# Tuning a nanobody against ThiS

The surface in question is a stretch of β-strand, loop and helix on the sulfur carrier protein ThiS from Planctomycetaceae, with a mix of hydrophobic and charged side chains. All structures here are computed, and so is every gain or loss of binding, with no measurement to confirm them.

Target: MAELNAQQSPGEIVVTINSQERSLPVEMNLTQLIELLKLEPRYLAIELNGQVISRKLHATTRLTEGDVLEVVTLVGGG

Starting nanobody: QVQLQESGGGLVQAGDSLRLSCTTSGSTSSISIMGWFRQAPGEEREFGASIYSGGSTNYADSVKGRFTISRDNAKNTVYLQMNSLKAEDTAVYYCAAFVSITPRRGNLYDYWGQGTQVTVSS

In silico complex, binder last:
Amino acid sequence: MAELNAQQSPGEIVVTINSQERSLPVEMNLTQLIELLKLEPRYLAIELNGQVISRKLHATTRLTEGDVLEVVTLVGGG
Amino acid sequence: QVQLQESGGGLVQAGDSLRLSCTTSGSTSSISIMGWFRQAPGEEREFGASIYSGGSTNYADSVKGRFTISRDNAKNTVYLQMNSLKAEDTAVYYCAAFVSITPRRGNLYDYWGQGTQVTVSS
């Protein structure tokens, strides 16, 4: 029996986050992603497919297959 | 290690309701998402519903408004309440658990139950 396995799991999408491909659950929004990554929303900015997504829109912005995200911390320095 | 056990499947008539249960054991505090998937004969397994540890939920379009996922943390149990069942809901239903995002492609859900059959007759 080869429940081995799908190269892809059902119910997933593949996105790029900070130049790395990652598998995420379908239907995920940005608030859910931030929580899953254990990040603090007050201290980050998200760019989705070249567009900065304001924090008030995170809960209504759903990820889809092939999305490209940049997650940038806003704390100093560098 | 996480173990998952589904229950509550059976034979029902179209229009009926049925509640599935998924009891978890083992390292349950590490689970970030619990999900329900289904697989009809001859089809690939598909997403139905999920619940995050923080309580938010997601549903496939085909079940929105009819299915409700919920959780009882005291019992380590996740439920799928299925209302207004249709013949096309006939499938084996699987519970799955996701622990953390990995940086690589691979199986997203790390742990799966054995499945419970739901059959909806017209």

Numbering is sequential along each chain, with no antibody scheme applied. Every change is in the nanobody, and each mutant is built on the current lead and compared with it. The first lead is the starting sequence, which has no reliable modelled pose, so its contacts are unknown.

## N58Y

This change replaces a small CDR2 amide with an aromatic ring. Grafting it onto the current lead is predicted to loosen its grip. The pose stays uncertain, leaving no contacts to explain why.

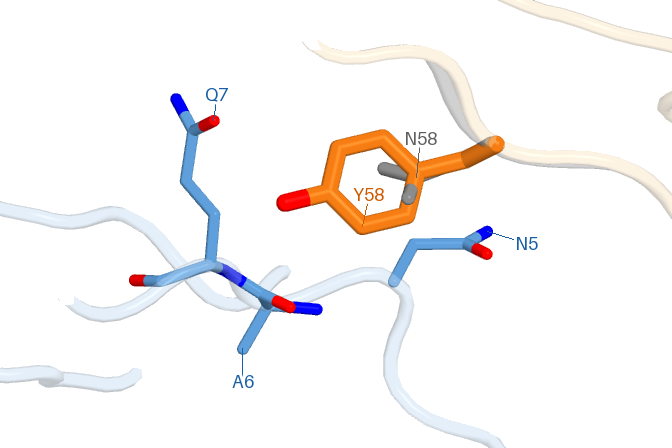
N58Y near target N5, A6 and Q7, with the old binder laid onto the new pose; close-ups show old side chains gray, new ones orange and target residues blue. Each close-up shows one of several predicted models, with close polar atoms joined by dashes; the text follows the consensus of the predictions, so the two can differ.

## I33W and N58Y

Here the same tyrosine comes with a bulky tryptophan in CDR1. The pair is predicted to be affinity-reducing. The added aromatic surface yields no dependable pose.

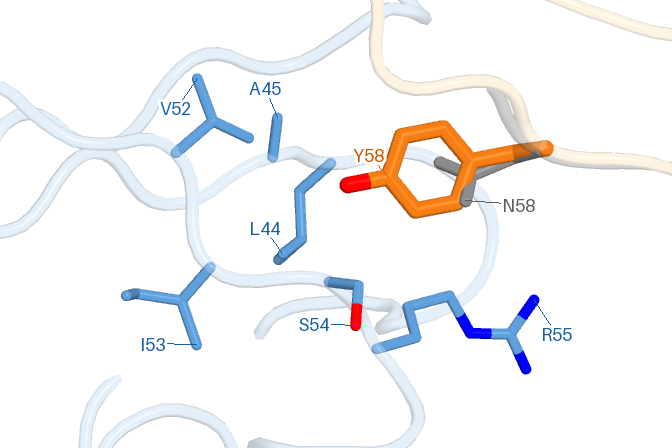
N58Y near target L44, V52 and R55, with the old binder laid onto the new pose.

## I33H

This mutant trades the hydrophobic CDR1 isoleucine for a polar ring. The predicted outcome is a loss of affinity, again without a trustworthy interface to inspect.

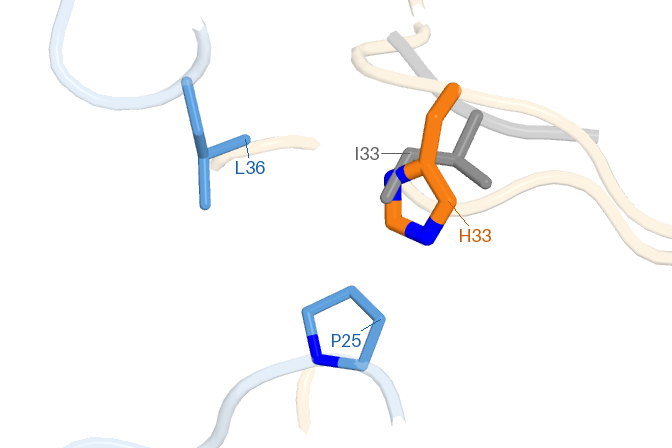
I33H with target P25 and L36.

## I33N and R105S

CDR1 gains an amide while CDR3 gives up a positive charge. Together these loosen the modelled grip. The pose is unresolved, and neither change can be singled out.

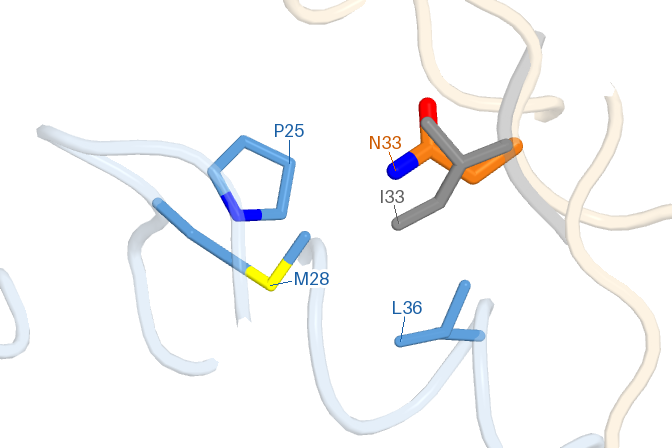
I33N near target P25, M28 and L36, with the old binder laid onto the new pose.

## S56G

This removes a hydroxyl-bearing side chain from CDR2. The calculation classes it as affinity-reducing, though with placement still uncertain the cause is unknown.

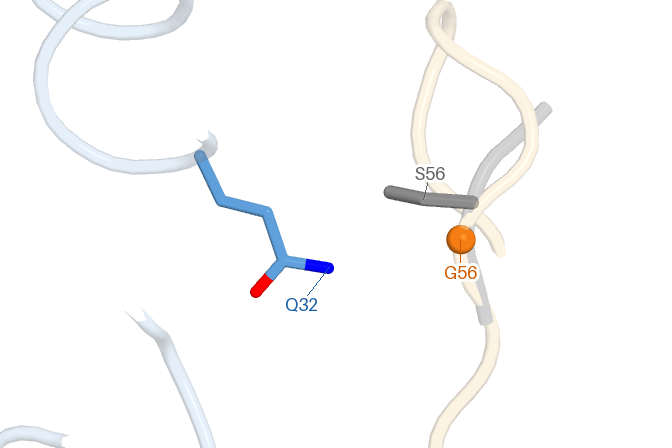
S56G with target Q32.

## Y52R, N58T, I101F and G106R

CDR2 and CDR3 each gain an arginine, alongside a threonine and a phenylalanine. The expected result is lower affinity. No credible pose emerges, so the starting sequence remains the current lead.

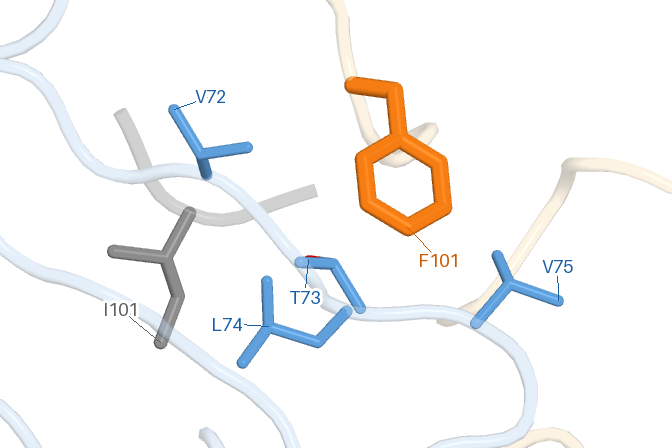
I101F near target V72, T73, L74 and V75, with the old binder laid onto the new pose.

## S32Q and G54S

These lengthen a polar side chain in CDR1 and add a hydroxyl in CDR2. Grafting them on improves the predicted grip, and both are carried forward.

There is now a pose to read. Binder Q32 rests against target L36, and binder S54 hydrogen-bonds to target E35. Both may help anchor the nanobody on the helix, but their shares cannot be separated.

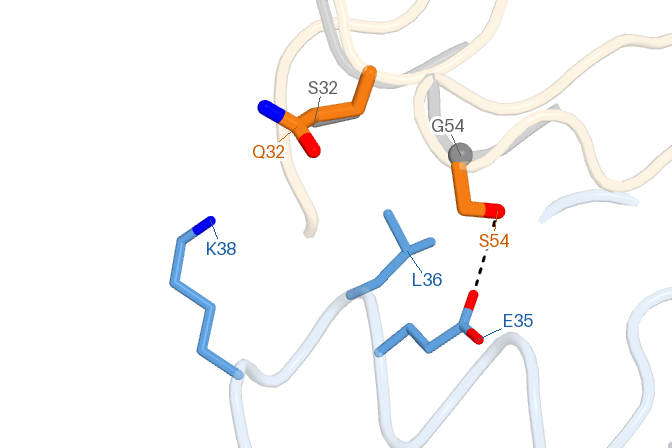
S32Q and G54S with target E35, L36 and K38.

## I33E, R104S, R105S and G106D

In the current lead, I33 lies against target P25, both arginines graze target S23, and the G106 backbone hydrogen-bonds to target S9. The set is computed to be strongly affinity-reducing.

The pose becomes unreliable. Swapping positive charge for negative probably suits this glutamate-rich surface poorly, as would a carboxylate beside a proline ring.

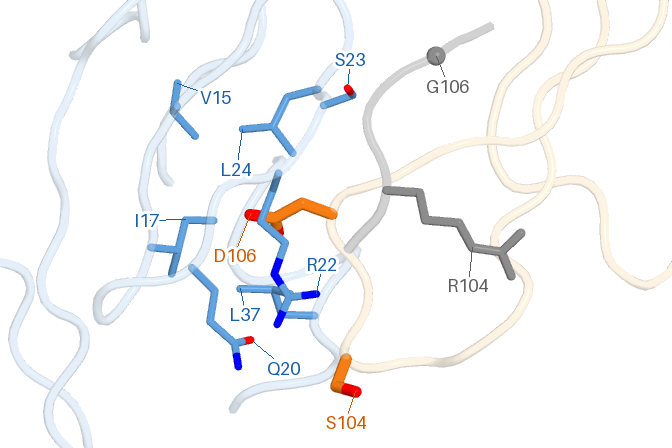
G106D and R104S laid onto the earlier pose, near target Q20, R22, S23 and L24.

## R104N

On its own, CDR3's R104 only brushes target S23. The prediction for R104N is a loss of affinity.

The asparagine grazes target R22 and the pose shifts. Binder I101 leaves target L24, and binder L108 loses its backbone hydrogen bond to target E12. The arginine may therefore help position the loop despite touching so little.

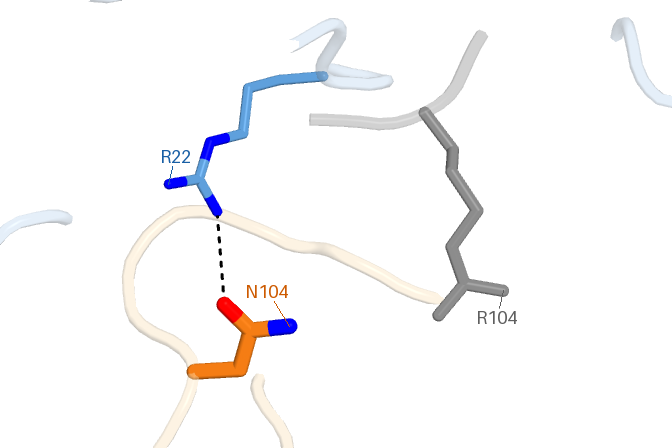
R104N with target R22, with the old binder laid onto the new pose.

## N58R

Binder N58 sits against target E27 and hydrogen-bonds to that residue's backbone and to target Q32. Arginine here loosens the predicted grip sharply.

No reliable pose survives, even with a glutamate nearby to pair with. The site probably needs a short amide that can both donate and accept hydrogen bonds.

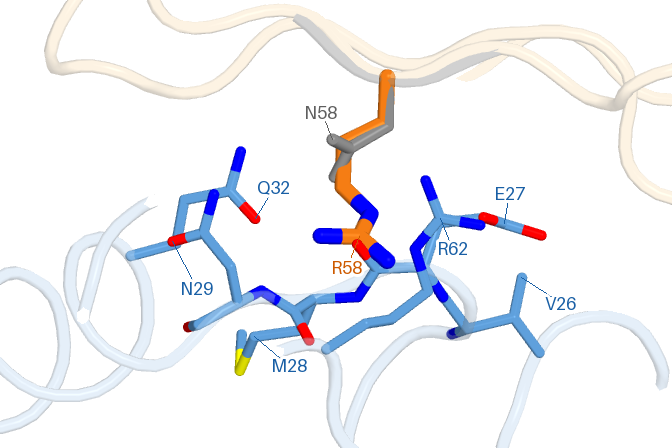
N58R laid onto the earlier pose, near target V26, E27, M28 and Q32.

## S100G, I101L, N107S and D110F

Within CDR3, I101 nestles against target R22, L24 and L36, and N107 skims target S9 and E12. S100 and D110 have no consistent partners. The combination is predicted to reduce affinity.

The pose is again uncertain. Altered branching at the well-embedded position 101 is one suspect, but it is not tested alone.

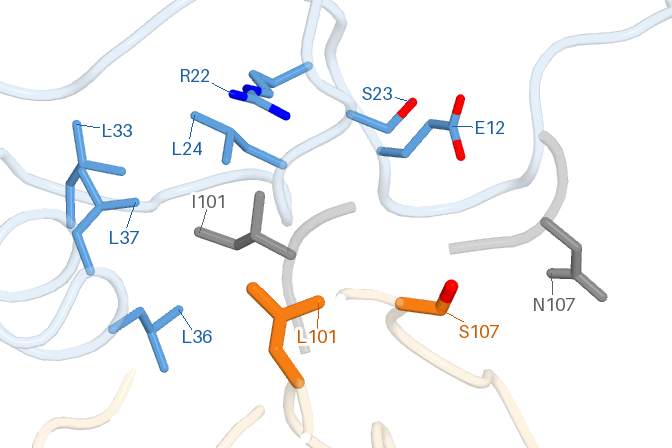
I101L and N107S laid onto the earlier pose, near target E12, R22, L24 and L36.

## S53G

CDR2's S53 makes no lasting contact with the target. The predicted outcome of S53G is a gain of affinity, and this mutant becomes the current lead.

The glycine only grazes target E35, but binder Y52 and the S54 backbone now engage that glutamate, and binder I33 reaches target L36. Binder L108 loses its backbone bond to target E12. Glycine's small size and flexibility plausibly let CDR2 settle closer to the helix.

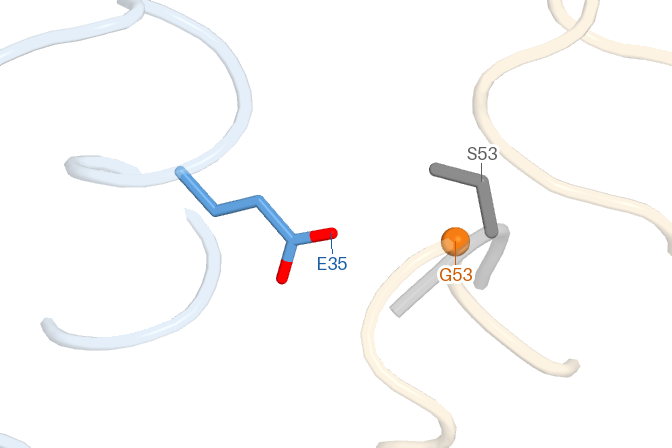
S53G with target E35.

## I33V, T57I, S100G and T102G

Binder I33 contacts target P25 and L36, T57 brushes target Q32, and S100 has no steady partner. T102 bonds backbone to backbone with target S23. Adding these changes improves the modelled grip, and all are kept.

V33 retains only target L36, I57 still brushes target Q32, G100 grazes target P25, and G102 preserves the backbone bond. Binder F37, F98 and R105 gain target V26, G11 and V14, respectively, while F98 leaves target L36 and R105 loses its backbone bond to target S23. Smaller side chains may let the loops reseat, though no single change can take the credit.

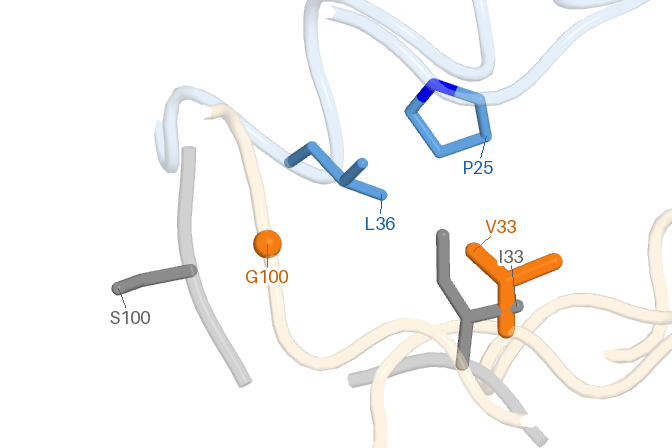
I33V and S100G with target P25 and L36.

## Y52R

The CDR2 tyrosine lies across target M28, Q32, E35 and L36. Its replacement is predicted to be strongly affinity-reducing.

The model no longer places the nanobody reliably. Arginine could pair with the glutamate, but it probably cannot replace a broad ring covering methionine and leucine.

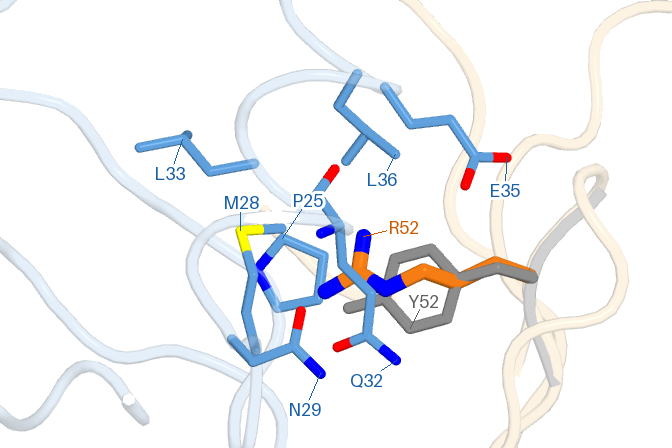
Y52R laid onto the earlier pose, near target M28, Q32, E35 and L36.

## F98L

CDR3's F98 presses against target G11 and P25. The computed outcome for F98L is a gain of affinity, so it joins the current lead.

Leucine keeps only target P25, but its smaller bulk may let neighbours adjust. Binder Q32 and R104 gain hydrogen bonds involving backbone, to target L36 and S23 respectively, and binder R105 trades a backbone bond to target E21 for a salt bridge. Binder F37 leaves target V26, and binder I101 leaves target R22.

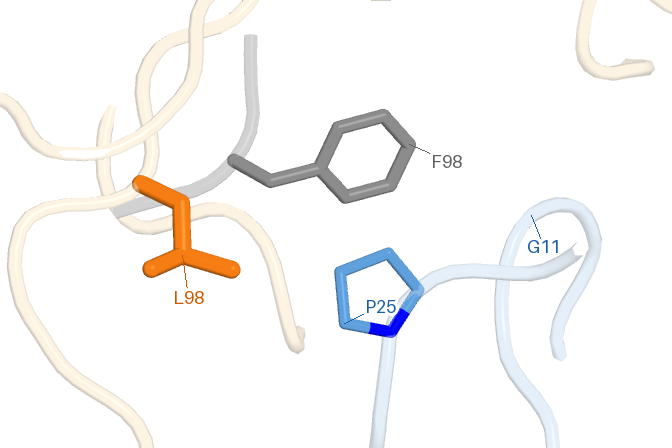
F98L with target G11 and P25.

## L108M

CDR3's L108 fits against target E12, S23, L24 and P25. Grafting in methionine greatly loosens the predicted grip.

It keeps those partners and adds a backbone bond to target E12. However, binder V33, R105 and G106 lose their links to target L36, V14 and E12, respectively. Leucine's compact, branched shape may be what holds the surroundings in register.

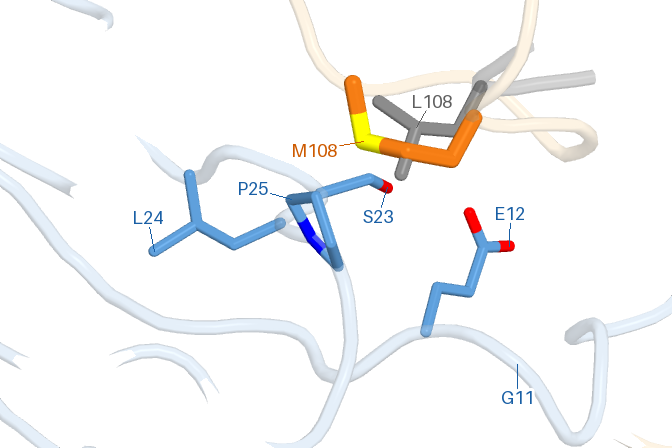
L108M with target E12, S23, L24 and P25.

## I57P

CDR2's I57 makes only glancing contact with target Q32. Proline is predicted to be roughly affinity-neutral and is not kept.

It grazes the same residue. Binder N107 gains a backbone bond to target S9, but binder S56 stops resting on target Q32, and binder D61 approaches the like-charged target E27. These effects may cancel.

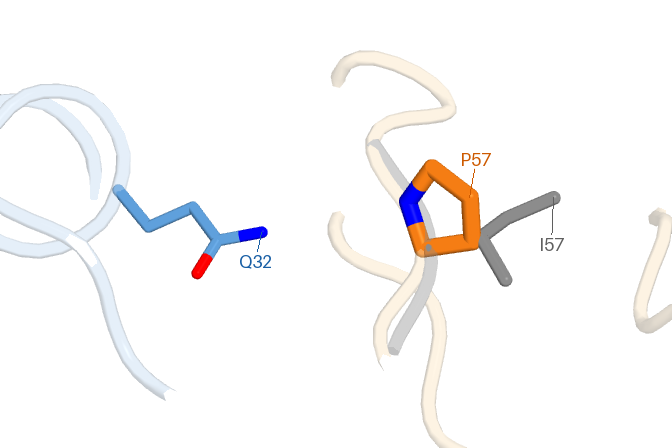
I57P with target Q32.

## N107K

CDR3's N107 just reaches target E12. The prediction for N107K is a gain of affinity, and the change is carried forward.

Lysine only skims target E12 and S23. Binder I101 regains target R22, binder R105 switches its salt bridge from target E21 to E65, and binder Q32 loses its hydrogen bond to target L36. Extra positive charge near an acidic surface may help, but the lysine's own contacts explain little.

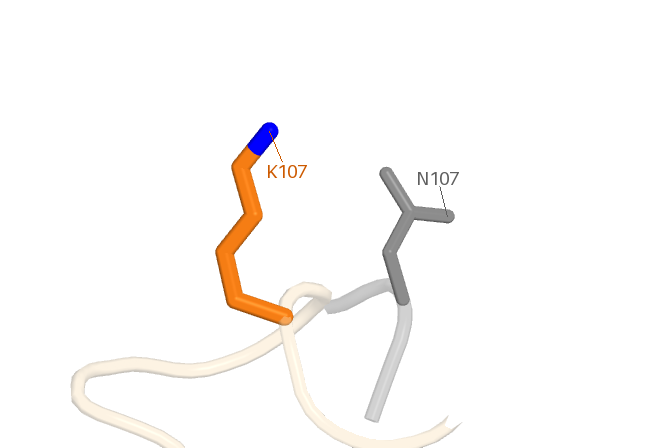
N107K, with no target residue close enough to draw.

## L108Y

Binder L108 still sits against target E12, S23, L24 and P25. Tyrosine here is predicted to loosen the grip substantially.

The ring loses target S23, while binder I101, R104 and R105 lose their links to target R22, S23 and V14, respectively. As with methionine, a longer side chain seems to unsettle the rest of CDR3.

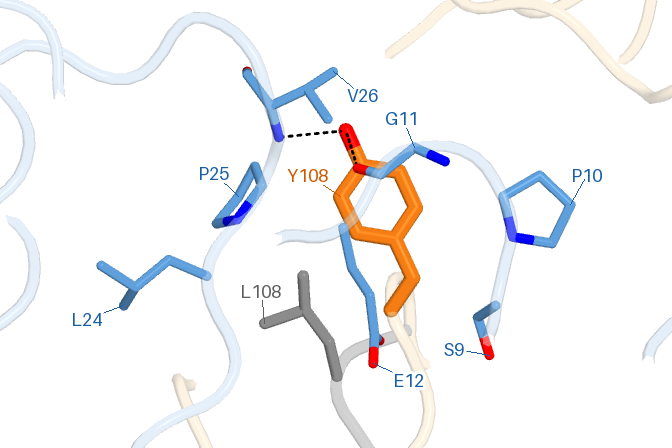
L108Y with target G11, E12, L24 and P25.

## The best design and what ThiS wants

The best design carries S32Q, I33V, S53G, G54S, T57I, F98L, S100G, T102G and N107K. It has a confidently modelled interface and is predicted to bind far better than the start.

Final nanobody: QVQLQESGGGLVQAGDSLRLSCTTSGSTSSIQVMGWFRQAPGEEREFGASIYGSGSINYADSVKGRFTISRDNAKNTVYLQMNSLKAEDTAVYYCAALVGIGPRRGKLYDYWGQGTQVTVSS

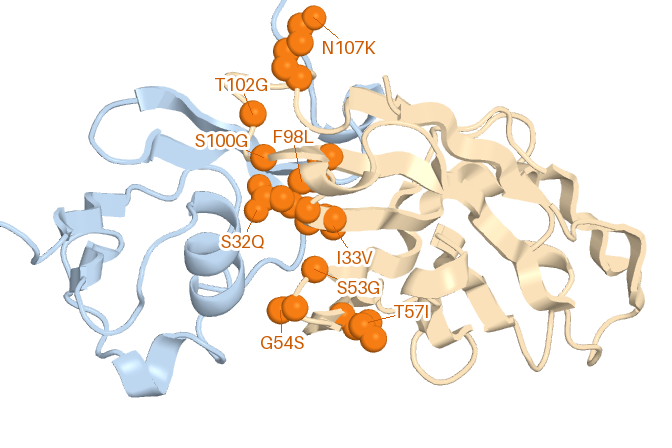
The final complex, with the target pale blue, the binder pale orange and side chains that differ from the start as orange spheres.

On the helix side, the predictions favor an aromatic residue at binder position 52, with Q32 and V33 helping to cover target L36. Binder G53 and S54 hydrogen-bond to target E35, while the short polar S56 and N58 engage target Q32, and N58 also holds target E27.

Along the strand, they favor branched hydrophobic side chains: binder L98 on target P25, I101 between target L24 and the helix, and above all leucine at 108. Binder G102, R104 and G106 add backbone-mediated hydrogen bonds to target S23 and E12. Positive charge at 104, 105 and 107 appears to suit this face, with R105 pairing with target E65.

The models argue against arginine at binder position 52 or 58, methionine or tyrosine at 108, and, less directly, making the loops more acidic.